Scientist: The target is a DUF488 family protein from Gammaproteobacteria: MKHKIAIKWIYAAKDEQDGTRILVDRILPHGRDLHDLGVHTWYQQASPSTALKRQLTKGQLDWKNFAHSYREELHQQPKKLLALMEVAEQGNLTLLTADREPEQSWLPLLKDLLEARIKNIATSRSSH

The starting nanobody is: EVQLVESGGGLVQAGGSLRLSCVASGITGKLKRVAWYRQPPGNERDWVATIIYSLISYADSVKGRFTVSRDNAKNTLYLQMNSLEPEDTATYYCWDGPRKIWGQGTLVTVSS

Predicted starting complex, target first:
Amino acid sequence: MKHKIAIKWIYAAKDEQDGTRILVDRILPHGRDLHDLGVHTWYQQASPSTALKRQLTKGQLDWKNFAHSYREELHQQPKKLLALMEVAEQGNLTLLTADREPEQSWLPLLKDLLEARIKNIATSRSSH
Amino acid sequence: EVQLVESGGGLVQAGGSLRLSCVASGITGKLKRVAWYRQPPGNERDWVATIIYSLISYADSVKGRFTVSRDNAKNTLYLQMNSLEPEDTATYYCWDGPRKIWGQGTLVTVSS
């Protein structure tokens, strides 16, 4: 990939290398603050479903099964990833979350899936 | 030198529709990362909708009623507003992210 996909806490220091800054949480903490926080938009469509997150919080799923189910949710709705992939192809993309510890959240799963899908498409285009 | 000019605001009855336009002039490129915001009377400016390349996002309060679109040939951003409610009364602004400029705003008043 020519461009980077990064993960940040929404209140972490902004950097020009962040590129397009997209809040990906399902719940918008402060809609009126997007401009002031340098958030280019809120895009919740790629977040885990409310039902899936509830199962994890209640201890009905461990992390491994949560990650599997989340990947399946996105696999069944590929257009939700394609929009983020286009942004990442045009420049750097920073996925933002209100979770103070972004690297211990679900965001690495999204990042890894985006990177894998972009690499897979690039390999397929080269074979054609 | 780059300017964004909104138009299409006005008085409309609840349940009605309006289409807002935002025309960019003096630009040397295309509108790539653009948004609509609105400021209700006496309140802070709220985010409404955004287009980033092909990614389109809406605030929950307008989903299903508002549609944002862009015409690159005319450097124009649109906001189609259907099923308008009195709570939609606001001055509507377009925003160009890369250039960090606002339009002047167009007033939408929805009467009951």
């Amino acid at each position: 990939m020519k461009h980077k996909i990064a993960i940040k806490w929404i209140y972490a220091a902004k950097d020009e290398q962040d590129g397009t800054r997209i809040l990906v949480d399902r719940i918008l903490p402060h809609g009126r603050d997007l401009h002031d926080l340098g958030v280019h938009t809120w895009y919740q469509q790629a977040s885990p479903s409310t039902a899936l997150k509830r199962q994890l919080t209640k201890g009905q799923l461990d992390w491994k099964n949560f990650a599997h189910s989340y990947r399946e949710e996105l696999h069944q709705q590929p257009k939700k990833l394609l929009a983020l992939m286009e942004v990442a192809e045009q420049g750097n993309l920073t996925l933002l979350t209100a979770d103070r510890e972004p690297e211990q959240s679900w965001l690495p799963l999204l990042k890894d899936l985006l990177e894998a899908r972009i690499k897979n498409i690039a390999t397929s285009r080269s074979s054609h | 030198e780059v300017q964004l000019v909104e138009s299409g605001g006005g008085l409309v009855q609840a349940g009605g529709s309006l289409r807002l336009s935002c025309v960019a002039s003096g630009i040397t490129g295309k509108l790539k990362r653009v948004a609509w915001y609105r400021q209700p009377p006496g309140n802070e400016r709220d985010w409404v909708a955004t287009i980033i390349y092909s990614l389109i996002s809406y605030a929950d309060s307008v989903k299903g009623r508002f549609t944002v679109s862009r015409d690159n040939a005319k450097n124009t951003l649109y906001l189609q507003m259907n099923s308008l409610e009195p709570e939609d009364t606001a001055t509507y602004y377009c925003w160009d992210g890369p250039r960090k400029i606002w339009g002047q705003g167009t007033l939408v008043t929805v009467s009951s």

Colleague: Every structure and outcome here is predicted, and nothing is measured.

Scientist: Numbering each chain sequentially, the first round changes binder tyrosine 53 to tryptophan and leucine 55 to isoleucine, both in CDR2. Does it bind more or less avidly?

Colleague: Less avidly, by prediction. Tyr53 originally rests against target Glu86, Val87 and Gln90, and Leu55 against target Tyr43, Ala83 and Val87. The variant cannot be placed reliably, so the starting design remains the parent, our best so far.

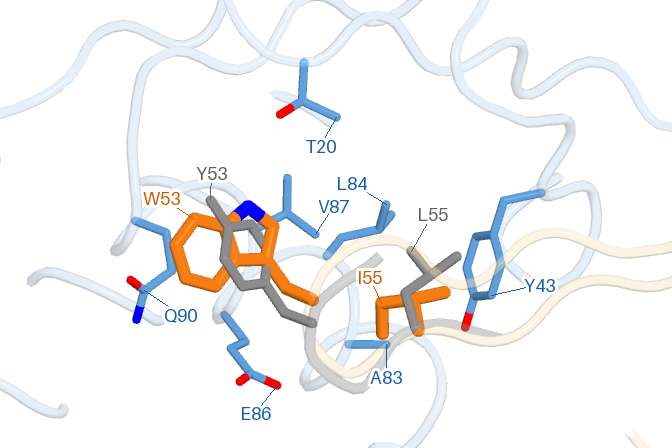
Tyrosine 53 to tryptophan and leucine 55 to isoleucine, overlaid on the parent's pose near target Tyr43 and Val87, with old side chains gray, new ones orange and target residues blue. The close-ups each come from a single predicted structure, whose polar contacts are dashed; the text goes by what most predictions agree on, which may be fewer bonds.

Scientist: Which way does glycine 97 to alanine, in CDR3, shift affinity?

Colleague: Sharply upward in the model, and this becomes the parent. Gly97 has no lasting contact and Ala97 only grazes target His40, which hardly explains the gain. Alanine may stiffen the loop.

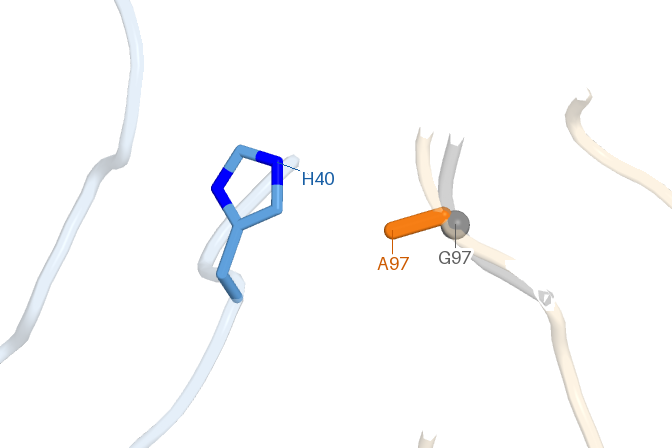
Glycine 97 to alanine beside target His40.

Scientist: How would you describe the impact of tyrosine 53 to serine?

Colleague: Negative, most likely. Serine hydrogen-bonds to target Gln90 but gives up the ring's packing, which probably matters more. Binder Ser54 also loses its backbone hydrogen bond to target Glu86.

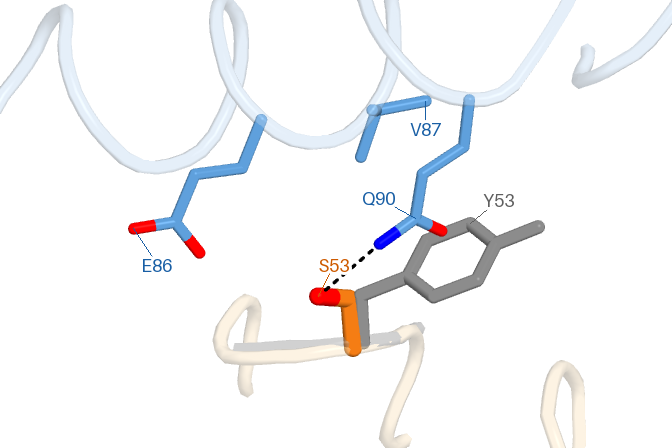
Tyrosine 53 to serine near target Glu86, Val87 and Gln90.

Scientist: Explain what lysine 32 to aspartate in CDR1 and proline 98 to threonine in CDR3 do together.

Colleague: They enhance predicted binding, and both join the parent. Neither position holds a target contact before or after, but binder Arg33 gains a hydrogen bond to target His40, suggesting an indirect effect.

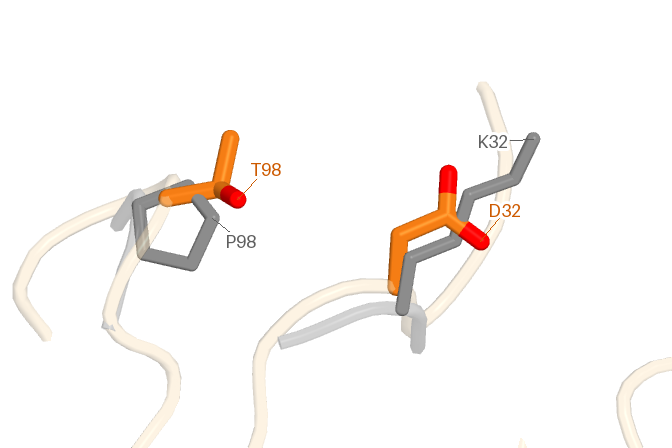
Lysine 32 to aspartate and proline 98 to threonine, with no target residue nearby.

Scientist: Do serine 54 to valine and serine 57 to aspartate, in CDR2, make a better or worse binder?

Colleague: A far worse one, as modelled, with no dependable placement. The serines hydrogen-bond to target Glu86 and the Trp42 backbone, respectively. Losing either hydroxyl could be responsible.

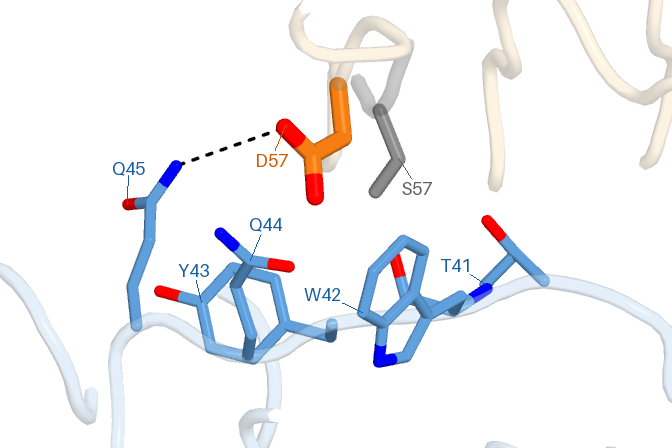
Serine 57 to aspartate near target Thr41, Trp42 and Gln44.

Scientist: Is binding more or less avid with serine 54 to aspartate alone?

Colleague: Much less avid, by prediction, and the pose is uncertain. Aspartate replaces a hydrogen-bond donor with a negative charge, which probably repels target Glu86.

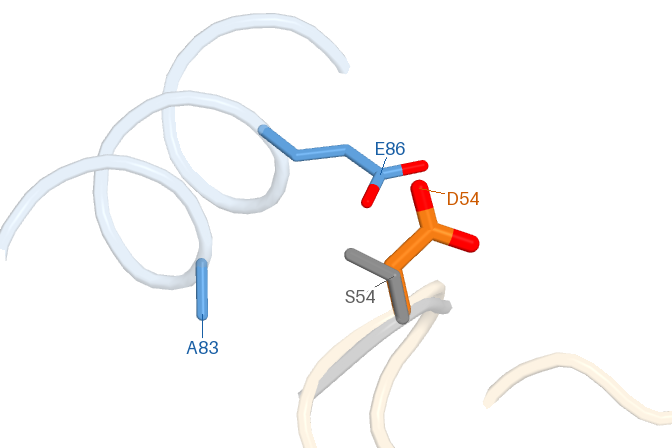
Serine 54 to aspartate, overlaid on the parent's pose near target Ala83 and Glu86.

Scientist: Predict how affinity moves with tyrosine 53 to leucine and, in CDR3, tryptophan 95 to glutamine.

Colleague: It likely drops steeply, and no convincing complex emerges. The binder loses one aromatic ring against target Val87 and its neighbours and another against target His35. This round cannot separate their costs.

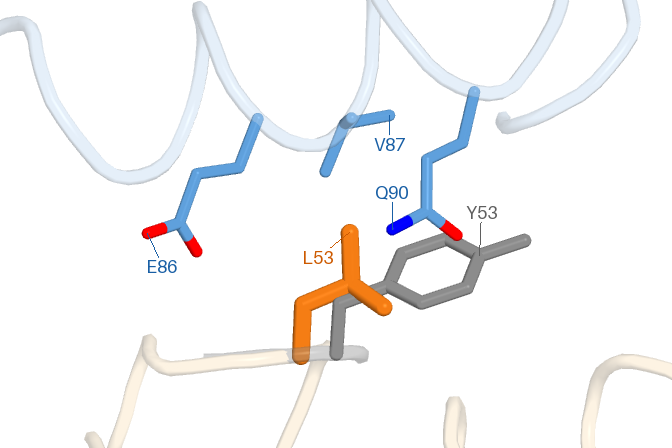
Tyrosine 53 to leucine near target Glu86, Val87 and Gln90.

Scientist: What is the impact of serine 54 to histidine with tryptophan 95 to threonine?

Colleague: Negative, by prediction. Histidine keeps the hydrogen bonds to target Glu86, but threonine no longer reaches target His35, and binder Arg33 loses its bond to target His40. The missing tryptophan is a plausible cause, though not isolated.

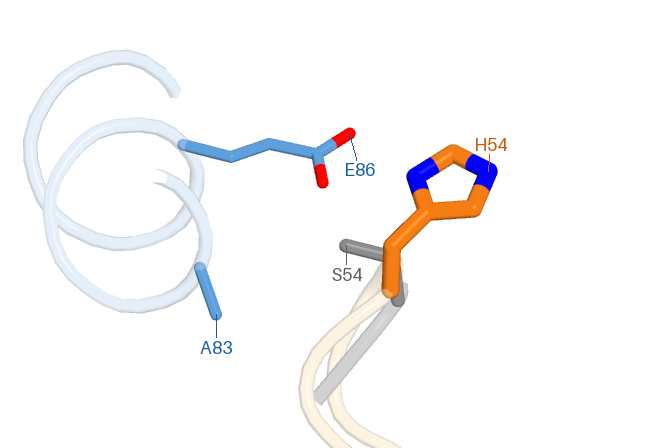
Serine 54 to histidine near target Ala83 and Glu86.

Scientist: What do serine 54 to threonine and leucine 55 to isoleucine do to binding?

Colleague: They leave predicted binding about unchanged, so the parent stays. Threonine's hydroxyl still bonds to target Glu86, although the backbone bond goes. Isoleucine keeps target Tyr43 and Ala83 but leaves Val87. Preserving each side chain's chemistry seems tolerable.

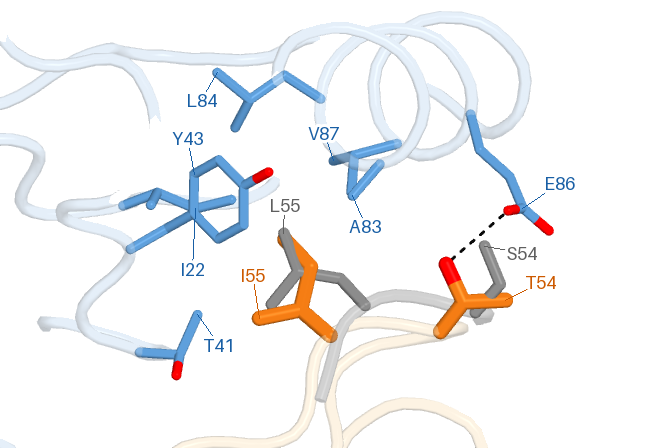
Serine 54 to threonine and leucine 55 to isoleucine near target Tyr43, Ala83 and Glu86.

Scientist: Does threonine 50 to arginine, in CDR2, give a better or worse binder?

Colleague: A much worse one is predicted, without a trustworthy pose. Thr50 fits against target Thr41, hydrogen-bonding to it and to the His40 backbone. Long, charged arginine probably cannot reproduce that fit.

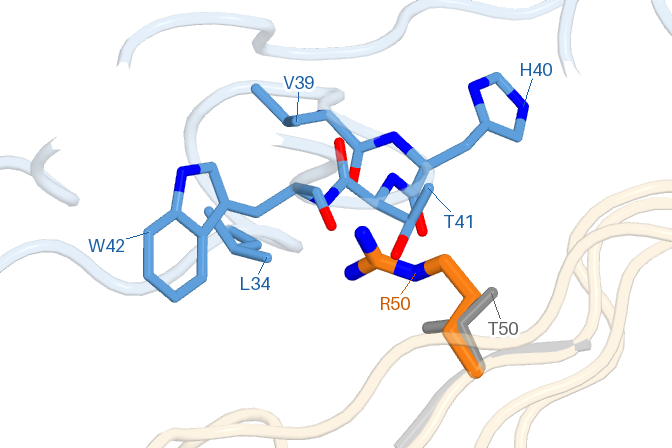
Threonine 50 to arginine, overlaid on the parent's pose near target His40 and Thr41.

Scientist: With threonine 50 to asparagine and serine 57 to alanine, does it bind more or less avidly?

Colleague: Far less avidly in the model. Asparagine preserves threonine's contacts, whereas alanine loses the bond to the target's Trp42 backbone, and nearby CDR2 contacts slip. That points toward position 57 without proving it.

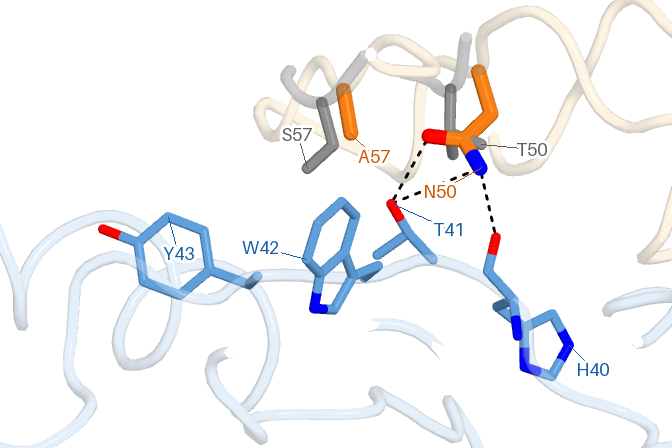
Threonine 50 to asparagine and serine 57 to alanine along target His40, Thr41 and Trp42.

Scientist: Which way does affinity go with isoleucine 52 to valine and leucine 55 to isoleucine, in CDR2?

Colleague: Upward, by prediction, and both are carried forward. The smaller Val52 keeps target His40 and Thr41 but releases Thr20, against which binder Arg33 now settles. Ile55 trades target Val87 for Thr41. Some hydrogen bonds disappear, but the pair may fit the target's strands better.

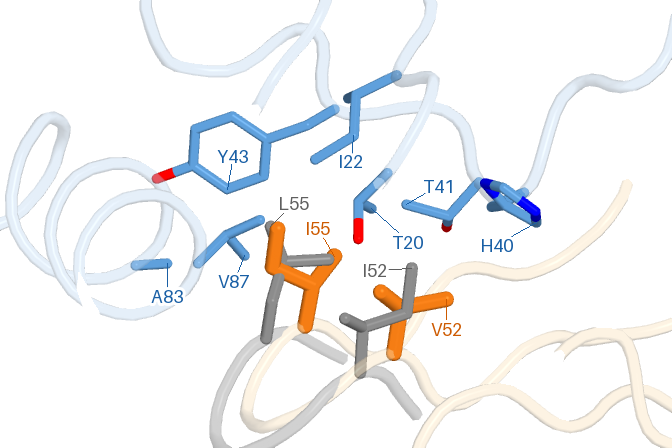
Isoleucine 52 to valine and leucine 55 to isoleucine near target Thr20, Thr41 and Tyr43.

Scientist: How would you describe the impact of arginine 33 to lysine, in CDR1, with serine 57 to leucine?

Colleague: Strongly negative, most likely. Lysine still lies against target Thr20 and His40, and leucine against target Trp42, but the hydrogen bonds to Thr20 and the Trp42 backbone vanish. Packing alone seems a poor substitute.

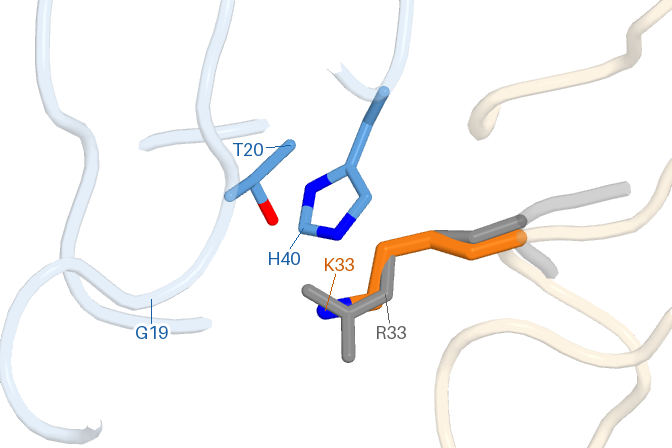
Arginine 33 to lysine near target Thr20 and His40.

Scientist: Explain what threonine 50 to tyrosine does.

Colleague: It impairs predicted binding. The ring reaches target Leu34 and His40 as well as Thr41, but loses threonine's hydrogen bond to Thr41. Binder Tyr37 also loses its bond to the target's His35 backbone, so the bulk may shift the interface.

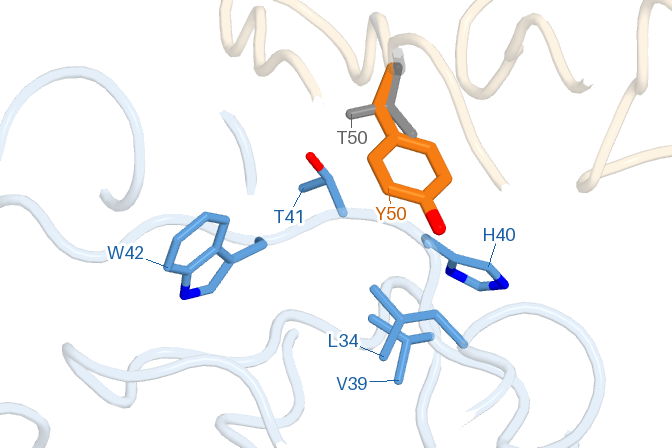
Threonine 50 to tyrosine near target Leu34, His40 and Thr41.

Scientist: Is the binder better or worse with threonine 50 to isoleucine and valine 52 to leucine?

Colleague: Far worse, as computed. Ile50 touches target Thr41 but has no hydroxyl to bond with it. Leu52 leaves target His40 for Thr20 and Ile22, while binder Arg33 loses its packing, perhaps through crowding. Binder Glu44 also approaches the like-charged target Asp36.

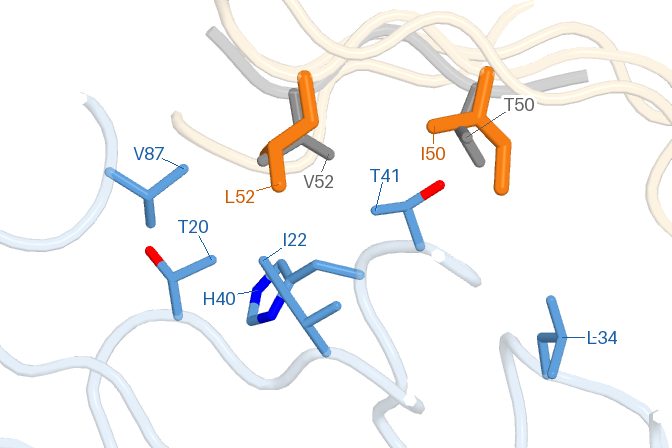
Threonine 50 to isoleucine and valine 52 to leucine near target Thr20, Ile22 and Thr41.

Scientist: Do valine 52 to aspartate and alanine 97 to proline make binding more or less avid?

Colleague: Much less avid, by prediction, with no reliable arrangement. Aspartate may bury a charge where valine meets target His40 and Thr41, or proline may distort CDR3.

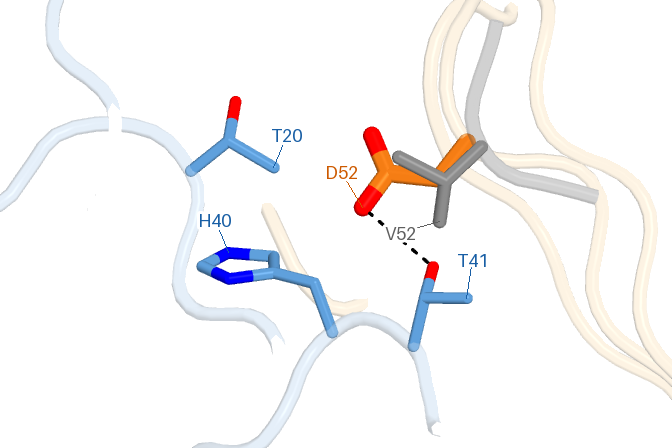
Valine 52 to aspartate near target Thr20, His40 and Thr41.

Scientist: Predict the affinity shift for isoleucine 55 to leucine with alanine 97 to glycine.

Colleague: Downward; affinity likely drops. Leu55 swaps target Thr41 back for Val87, while Gly97 brushes target His40 as alanine does. The contacts explain little, but the result agrees with alanine's earlier benefit.

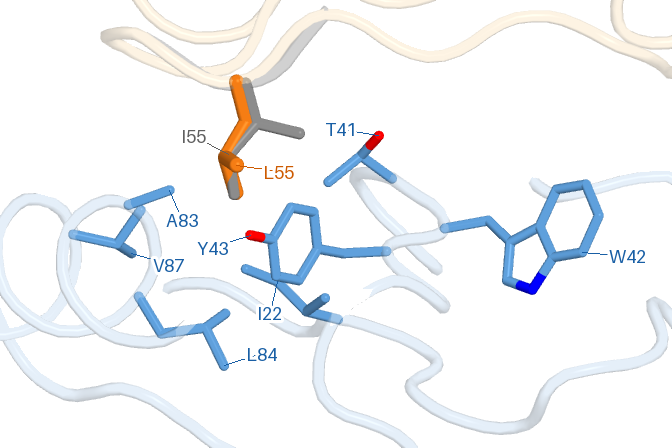
Isoleucine 55 to leucine near target Thr41, Tyr43 and Val87.

Scientist: What impact do arginine 33 to glutamine and serine 57 to asparagine have?

Colleague: Negligible, most likely, and the parent stays. Glutamine keeps the hydrogen bond to target Thr20, while asparagine keeps the one to the target's Trp42 backbone and adds another to Gln44. Hydrogen bonding may matter more here than positive charge.

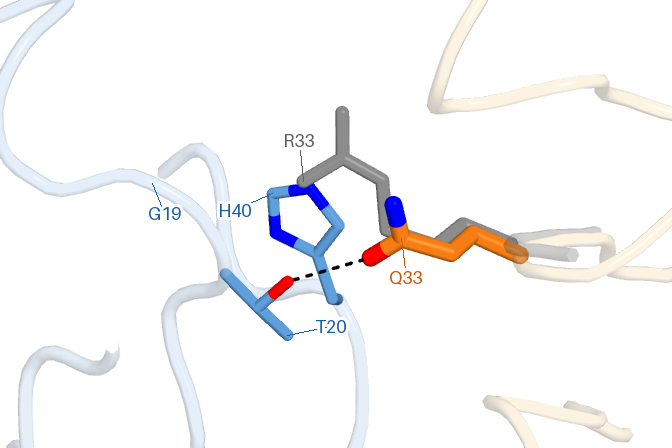
Arginine 33 to glutamine near target Thr20 and His40.

Scientist: Which design is best overall?

Colleague: The one carrying Asp32, Val52, Ile55, Ala97 and Thr98, which has a confidently modelled interface and is predicted to bind far better than the start: EVQLVESGGGLVQAGGSLRLSCVASGITGKLDRVAWYRQPPGNERDWVATIVYSIISYADSVKGRFTVSRDNAKNTLYLQMNSLEPEDTATYYCWDATRKIWGQGTLVTVSS

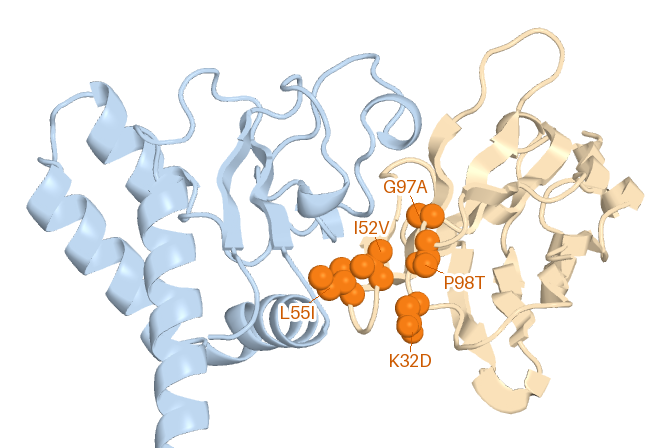
The final complex, with the target pale blue, the binder pale orange and mutated side chains as orange spheres.

Scientist: What does this target want from a binder?

Colleague: The predictions favor compact polar side chains at binder positions 50, 54 and 57, bonding to target Thr41, Glu86 and the Trp42 backbone, plus a donor at 33 for target Thr20. Between them, they favor modest hydrophobic residues, Val52 and Ile55, and in CDR3, alanine over glycine at 97.

They also favor keeping the aromatics: binder Tyr53 against target Val87 and Gln90, and probably Trp95 against target His35. Framework Tyr37 and Trp102 share that histidine, Trp47 covers target Leu28, Leu34 and Trp42, and binder Lys100 pairs with target Glu16, though no round mutates these.

They disfavor aspartate at 54, bulky residues at 50 and serine at 53. Paired mutations also suggest avoiding charge at 52 and any change that sacrifices the hydrogen bond from 57.